Designing a nanobody against a DUF6894 protein from Bosea

The target is a DUF6894 domain-containing protein from an unclassified Bosea, possibly one domain of it: MARFYFDTDDGTAADADDEGVDFPDRESAKNAAHAILAVMIGEKLPISDNIGLRVVVRDEYGRPFYRAGLNLEGAEIPQA

The starting nanobody, numbered sequentially rather than by an antibody scheme: EVQLVESGGGLVQAGGSLRLSCVASGITISNGLMAWYRQPPGNERDWVATIIGGEINYADSVKGRFTVSRDNAKNTLYLQMNSLEPEDTATYYCWDYKRNIWGQGTLVTVSS

Folding the sequences together gives this model.
Amino acid sequence: MARFYFDTDDGTAADADDEGVDFPDRESAKNAAHAILAVMIGEKLPISDNIGLRVVVRDEYGRPFYRAGLNLEGAEIPQA
Amino acid sequence: EVQLVESGGGLVQAGGSLRLSCVASGITISNGLMAWYRQPPGNERDWVATIIGGEINYADSVKGRFTVSRDNAKNTLYLQMNSLEPEDTATYYCWDYKRNIWGQGTLVTVSS
Repeated sequence: MARFYFDTDDGTAADADDEGVDFPDRESAKNAAHAILAVMIGEKLPISDNIGLRVVVRDEYGRPFYRAGLNLEGAEIPQA
Repeated sequence: EVQLVESGGGLVQAGGSLRLSCVASGITISNGLMAWYRQPPGNERDWVATIIGGEINYADSVKGRFTVSRDNAKNTLYLQMNSLEPEDTATYYCWDYKRNIWGQGTLVTVSS
């Protein structure tokens, strides 16, 4: 059991996590990071063709140990 | 405005069950990270469980006895508490991580 911190960046704003969230272990916190990204992308769609999302997980001592990201890159296909 | 309201607390005998509700208004709680915390009398808040998307994690002290669920149609988070013990006596709070919003709490008293 430890408190983990999830710093996020959605391409327009970085949000340092001062609060933290309790999880049983690091593996659970890494899974939570993936779920956080999924929630963030759901809130962004369908607004933009280009979305870059990132999360950094810090341990109970405030030290980063995991990072994950999602990218959406859309483009129109030219027609003749 | 934006608020979380817990309900369902009360007095129950050891071995009994209660179902707590946390109704959100002013926000949609669908897949977001939410948690249940509890504060025993005279003590600090202790983590109980966290839900984010379909992922649920429980504190060891409640694992197997408590179940979290979420009803998106009712904008409500639930905590089903079974096999209650006197040590579960506390004020239970729901918490929305993204907005850092706490409910006012609902008191659960488990008598032996």

All structures and binding effects here are computed predictions, not measurements.

What happens if the binder changes E to F at position 55 and Y to F at position 58? In CDR2, E55 grazes target N31 and Y58 grazes target P24. Result: The predicted effect is positive, and this mutant becomes the parent. F55 packs against target N31, A32 and A35, while F58 remains peripheral and binder T50 loosens against target F23. A ring covering small helix residues plausibly helps, though neither replacement is tested alone.

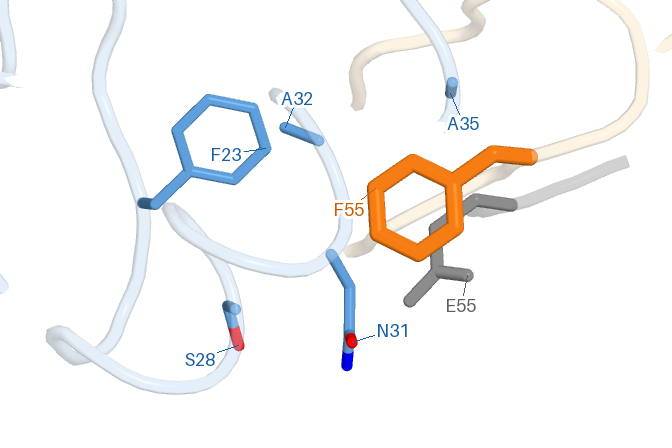
E to F at position 55 near target N31, A32 and A35, with the old side chain gray, the new one orange and target residues blue. These views use one predicted model apiece and draw its polar contacts as dashes; a bond that most other predictions lack is treated as absent in the text.

How about N to V at position 31 with N to L at position 57? The binder's N31, in CDR1, rests on target V39. Its N57 packs against target F23 and P24 and hydrogen-bonds to S28. Result: A predicted loss, so the parent stays. V31 still meets V39 and binder T50 regains F23, but L57 keeps only F23. Losing the P24 contact and the S28 bond may be the cost.

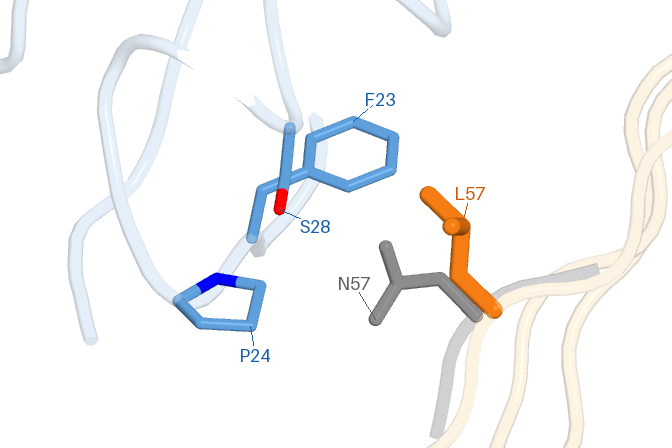
N to L at position 57, beside target F23, P24 and S28.

What if N to L at position 57 comes with T to K at position 50? The parent's T50 lightly brushes target V21, D22 and F23, close to where N57 sits. Result: The calculation strongly disfavors the pair and finds no reliable binding pose. A long, charged lysine may not fit against this strand, adding to any cost of the leucine.

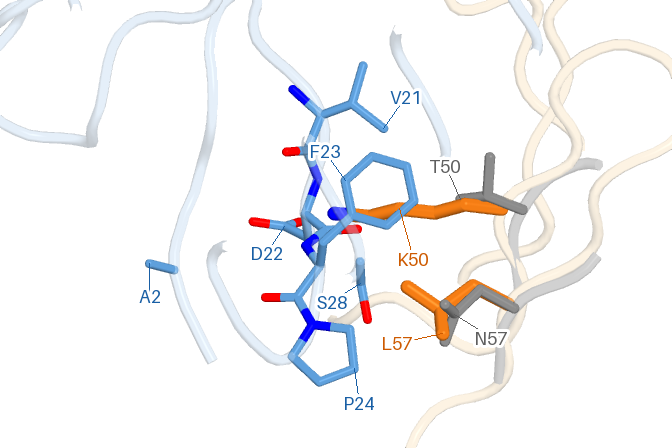
N to L at position 57 and T to K at position 50, overlaid on the parent's pose near target V21, D22, F23 and P24.

What does N to F at position 31 do alone? The binder's asparagine lies against target V39. Result: This mutant is expected to be a much weaker binder, and its placement is uncertain. Phenylalanine normally suits a valine neighbor, so the contacts offer little explanation. The rigid ring might disturb CDR1.

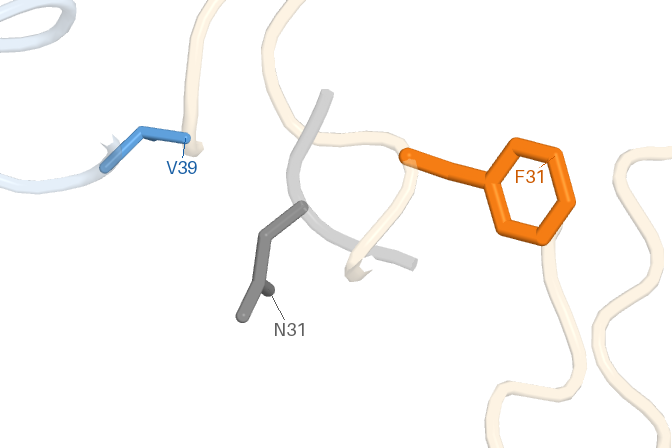
N to F at position 31, next to target V39.

What about G to S at position 54, F to N at position 55 and N to D at position 100? G54 has no lasting target contact, and F55 covers target N31, A32 and A35. N100, in CDR3, packs against and hydrogen-bonds to target E19. Result: A large predicted loss, with no dependable pose. Aspartate could repel E19 and asparagine offers the helix less surface, but these effects cannot be separated.

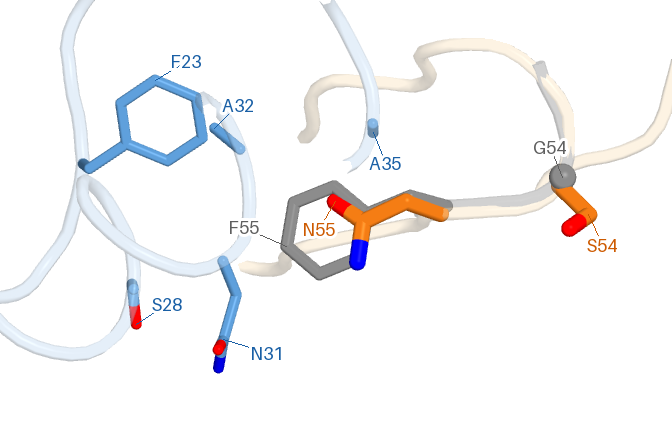
F to N at position 55 and G to S at position 54, near target N31, A32 and A35.

How does N to F at position 100 fare? The parent's amide is hydrogen-bonded to target E19. Result: The predicted effect is strongly negative, and the complex cannot be modelled with confidence. Phenylalanine has no side-chain donor for the glutamate, which suggests that this polar contact matters.

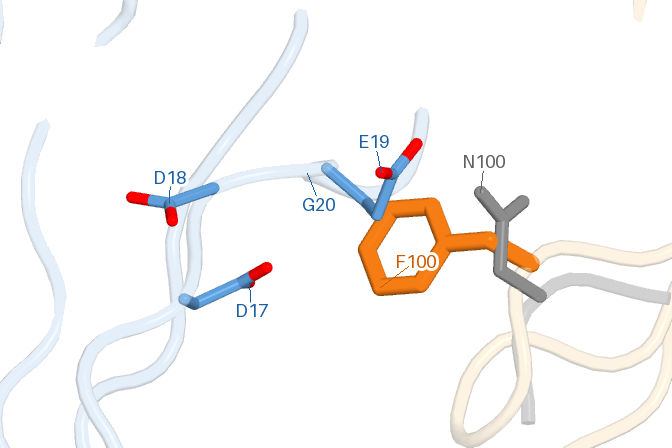
N to F at position 100, overlaid on the parent's pose near target D17, D18, E19 and G20.

What comes of I to L at position 52 with W to T at position 95? I52 sits against A32, A35 and I36 on the target helix, and W95 against target V21. Result: The mutant is heavily disfavored by the calculation, and no clear pose emerges. Threonine removes a broad nonpolar surface and leucine branches differently from isoleucine, so either could spoil the packing.

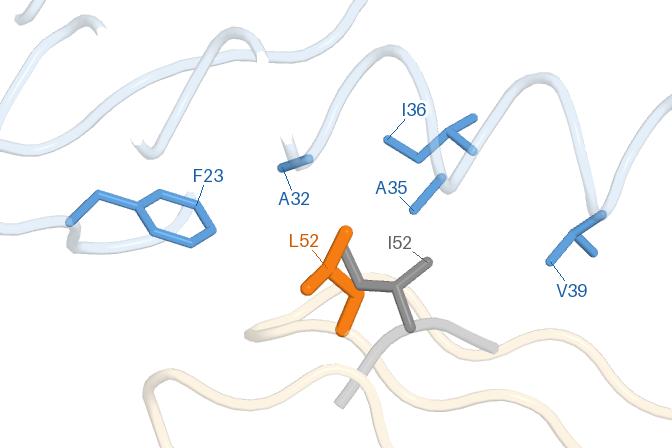
I to L at position 52, facing target A32, A35 and I36.

What if we combine L to K at position 33, I to V at position 52 and N to S at position 100? In the parent, L33 touches target V21, I52 the target helix and N100 target E19. Result: A much weaker binder is expected, with no settled pose. Lysine brings charge to a nonpolar contact, while the shorter valine and serine may fall short of their partners.

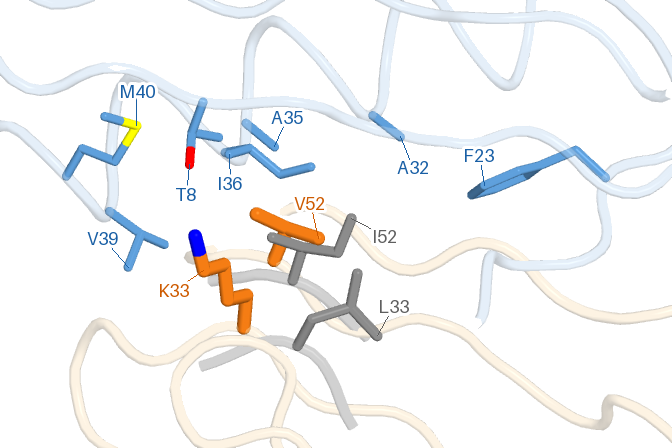
I to V at position 52 and L to K at position 33, near target F23, A35, I36 and V39.

How does the binder respond to N to I at position 31 and T to G at position 50? Its N31 contacts target V39, while T50 skims target V21 through F23. Result: The predicted loss is large, and the pose is unresolved. These modest contacts do not explain it, though glycine could loosen the strand leading into CDR2.

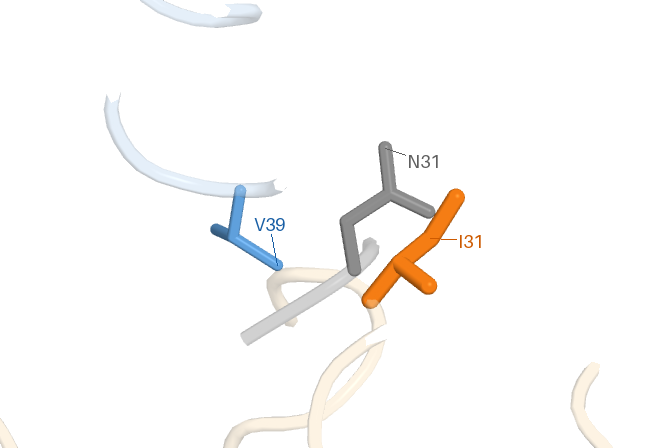
N to I at position 31, overlaid on the parent's pose beside target V39.

What is the effect of I to D at position 52? The isoleucine packs against target A32, A35 and I36. Result: Strongly negative in the prediction, which yields no trustworthy pose. Burying a carboxylate here would probably strip away its water without supplying a polar partner.

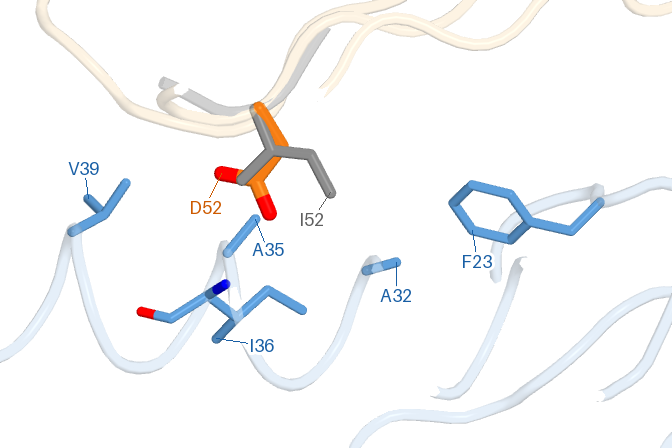
I to D at position 52, overlaid on the parent's pose near target A32, A35 and I36.

What about N to R at position 31 together with L to F at position 33? These CDR1 residues touch target V39 and V21, respectively. Result: The calculation disfavors the mutant. R31 only skirts target V39, G42 and E43, and F33 packs against I36 and V39 instead of V21. Elsewhere, binder T50 and F55 gain target F23, and Y97 gains target G20. The added contacts apparently do not make up for those given up.

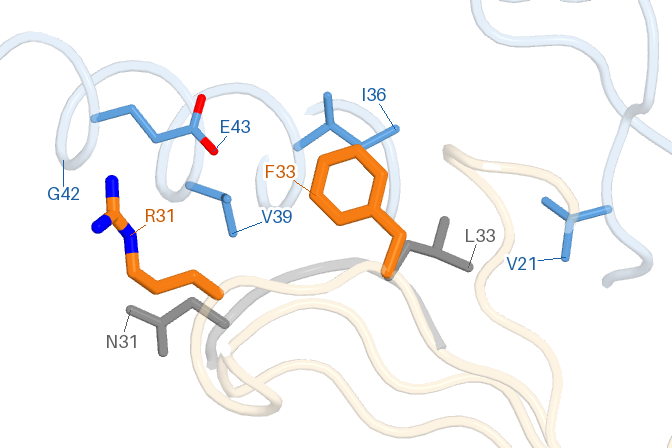
L to F at position 33 and N to R at position 31, near target V21, I36, V39 and E43.

How does I to R at position 52 compare with the parent? The original side chain meets the nonpolar A32, A35 and I36 of the target. Result: A large predicted loss, without a credible pose. Taken with the aspartate mutant, this suggests that the patch accepts neither sign of charge.

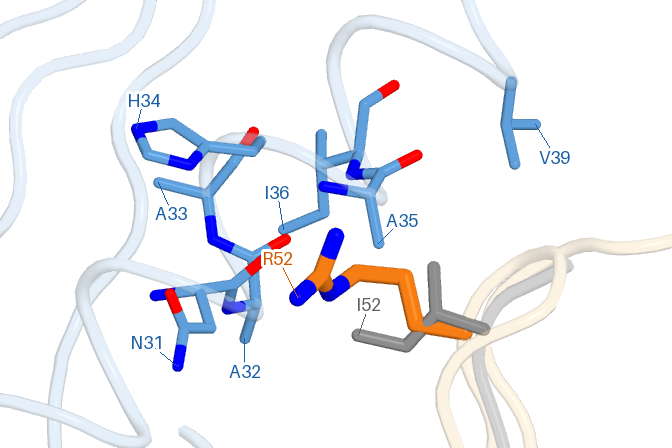
I to R at position 52, overlaid on the parent's pose near target A32, A35, I36 and V39.

What happens with F to Y at position 55 and N to I at position 100? F55 lies over target N31, A32 and A35, and N100 bonds to target E19. Result: The mutant is expected to bind far more weakly, and its pose is undetermined. Losing the E19 bond would match the other mutants at position 100, so the tyrosine's own effect is unknown.

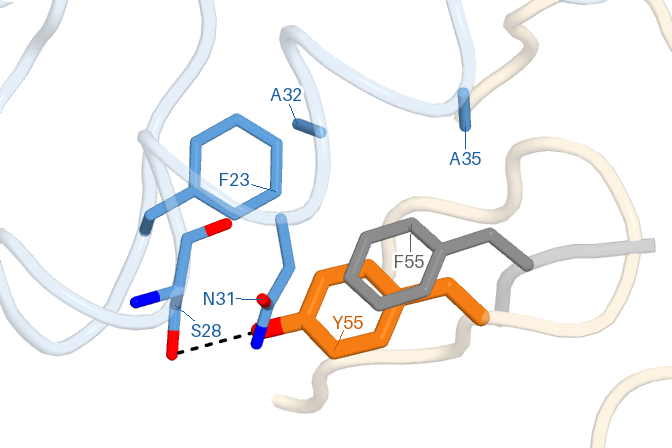
F to Y at position 55, near target N31, A32 and A35.

What do Y to I at position 97 and N to D at position 100 do to CDR3? Y97 packs against target D17 and V21 and hydrogen-bonds to D17, while N100 pairs with target E19. Result: The predicted effect is sharply negative, with no reliable pose. The loop loses side-chain donors and gains a negative charge, a likely mismatch for this acidic part of the target.

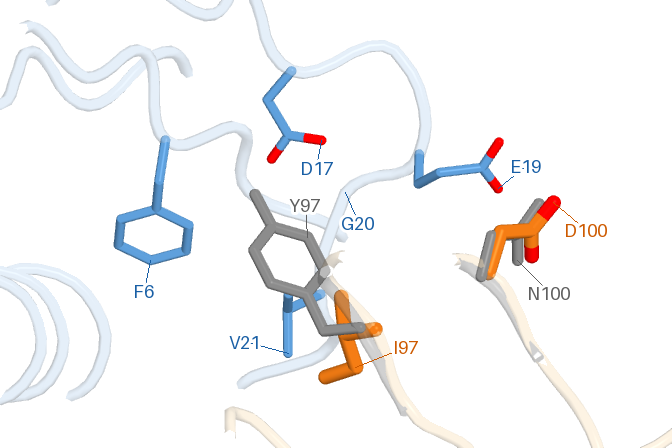
Y to I at position 97 and N to D at position 100, overlaid on the parent's pose near target D17, E19 and V21.

How about F to V at position 58 with Y to F at position 97? F58 hardly reaches target P24, whereas Y97 touches target V21 and bonds to D17. Result: The calculation strongly disfavors this mutant and cannot place it confidently. Removing the hydroxyl that can bond to D17 is a plausible cause, although the valine may contribute.

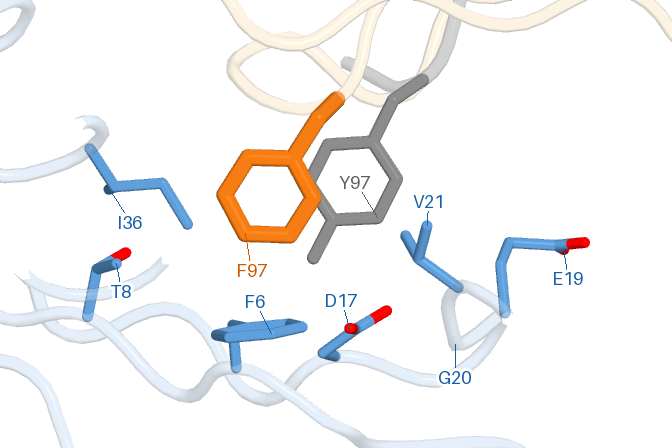
Y to F at position 97, near target F6, D17 and V21.

What does Y to W at position 97 do? The tyrosine provides a ring against target D17 and V21 and a hydrogen bond to D17. Result: A predicted gain, and this mutant is the new parent. W97 keeps those interactions and also reaches target F6 and I36, while binder T50 packs against target F23 again. Tryptophan seems to suit the site by offering a larger ring that still carries a donor.

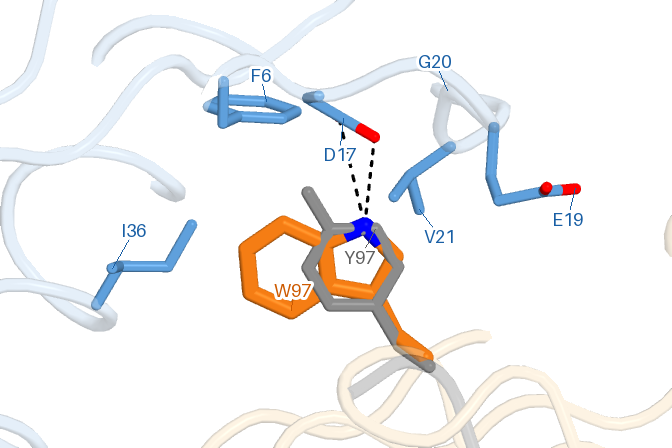
Y to W at position 97, among target F6, D17, V21 and I36.

What follows from I to L at position 52, W to V at position 95 and W to N at position 97? I52 contacts the target helix, W95 target V21, and W97 target F6, D17, V21 and I36. Result: A far weaker binder is expected, and no convincing pose is found. Removing both tryptophans probably leaves much of the nonpolar patch uncovered, and the leucine again cannot be judged separately.

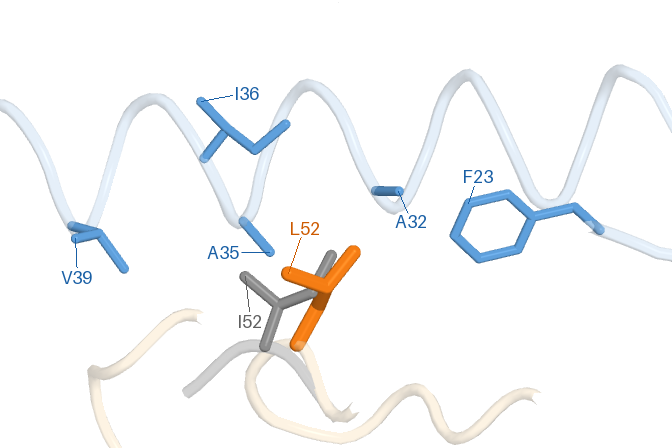
I to L at position 52, beside target F23, A35, I36 and V39.

What about G to R at position 53 and N to Y at position 57? G53 just brushes target V39. In this parent, N57 packs against target F23 and P24 without its earlier bond to S28. Result: The pair is favored by the calculation and is carried forward. R53 lies along target A35, A38 and V39, and Y57 covers F23, P24 and S28. Binder T50 gains a hydrogen bond to the backbone of target D22, while I52 lets go of target A32, and F55 of target N31 and A32. Arginine's long carbon stem and tyrosine's ring may both add useful packing, though neither is tested alone.

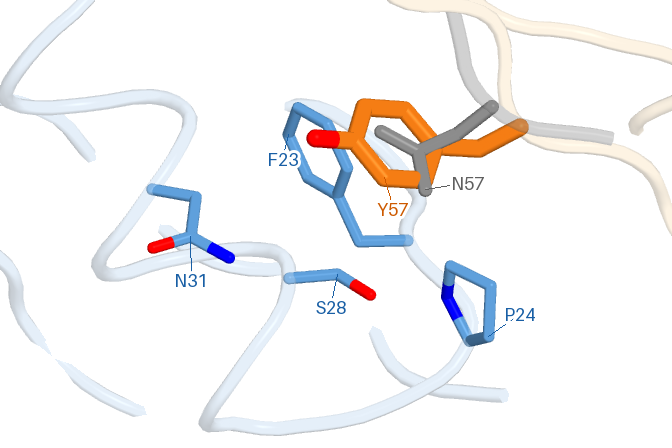
N to Y at position 57, next to target F23, P24 and S28.

What is the effect of S to G at position 30, G to S at position 54 and F to H at position 55? Neither S30 nor G54 steadily touches the target, and F55 now only grazes target A35. Result: The predicted effect is positive, and the replacements are kept. G30 and S54 make no lasting contact, and H55 is as peripheral as F55 was. The contacts do not explain the gain, which might come from loop shape or from a more polar residue at an exposed site.

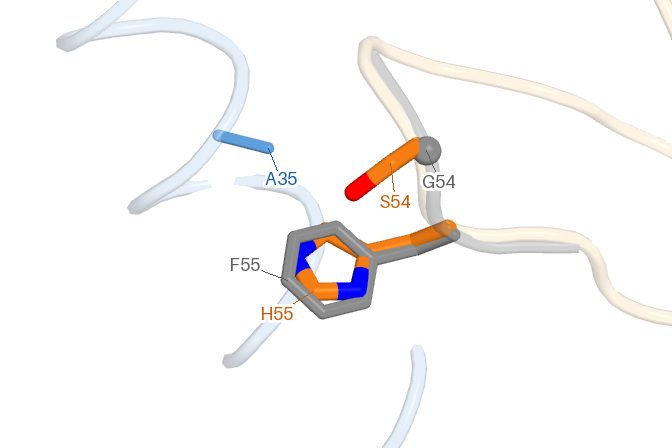
F to H at position 55 and G to S at position 54, near target A35.

That mutant is the best design overall. It has a confidently modelled interface and is expected to be a much stronger binder than the starting nanobody. It carries G30, R53, S54, H55, Y57, F58 and W97.

Its sequence is: EVQLVESGGGLVQAGGSLRLSCVASGITIGNGLMAWYRQPPGNERDWVATIIRSHIYFADSVKGRFTVSRDNAKNTLYLQMNSLEPEDTATYYCWDWKRNIWGQGTLVTVSS

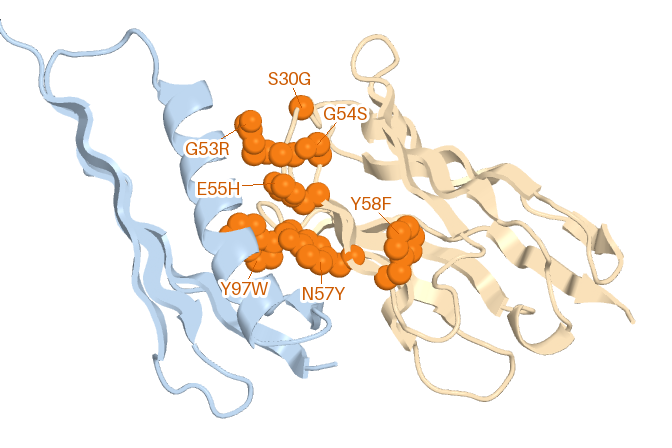
The whole final complex, with the target pale blue, the binder pale orange and side chains that differ from the start as orange spheres.

The predictions favor a binder that covers the target's nonpolar strand and helix surfaces and gives the nearby acidic residues polar partners. Position 97 does best with tryptophan, which packs against target F6, V21 and I36 while bonding to D17. Binder L33 and W95 cover target V21, and I52 supplies a branched, nonpolar side chain for target A35, I36 and V39. The long R53 on the helix and the aromatic Y57 over target F23 and P24 are favored as a pair.

Binder N100 hydrogen-bonds to target E19, and the small T50 to the backbone of target D22. Unchanged throughout, and so untested, are binder K98, which forms a salt bridge with target E43, and the framework residues Y37, bonded to target D22, and W47, packed against target M1 and D22 through P24.

The predictions argue most directly against charge at binder position 52 and phenylalanine at positions 31 and 100. Evidence from combined replacements also cautions against shrinking W95, removing the donor at position 97, or otherwise replacing N31, L33, T50, I52 or N100 in the binder.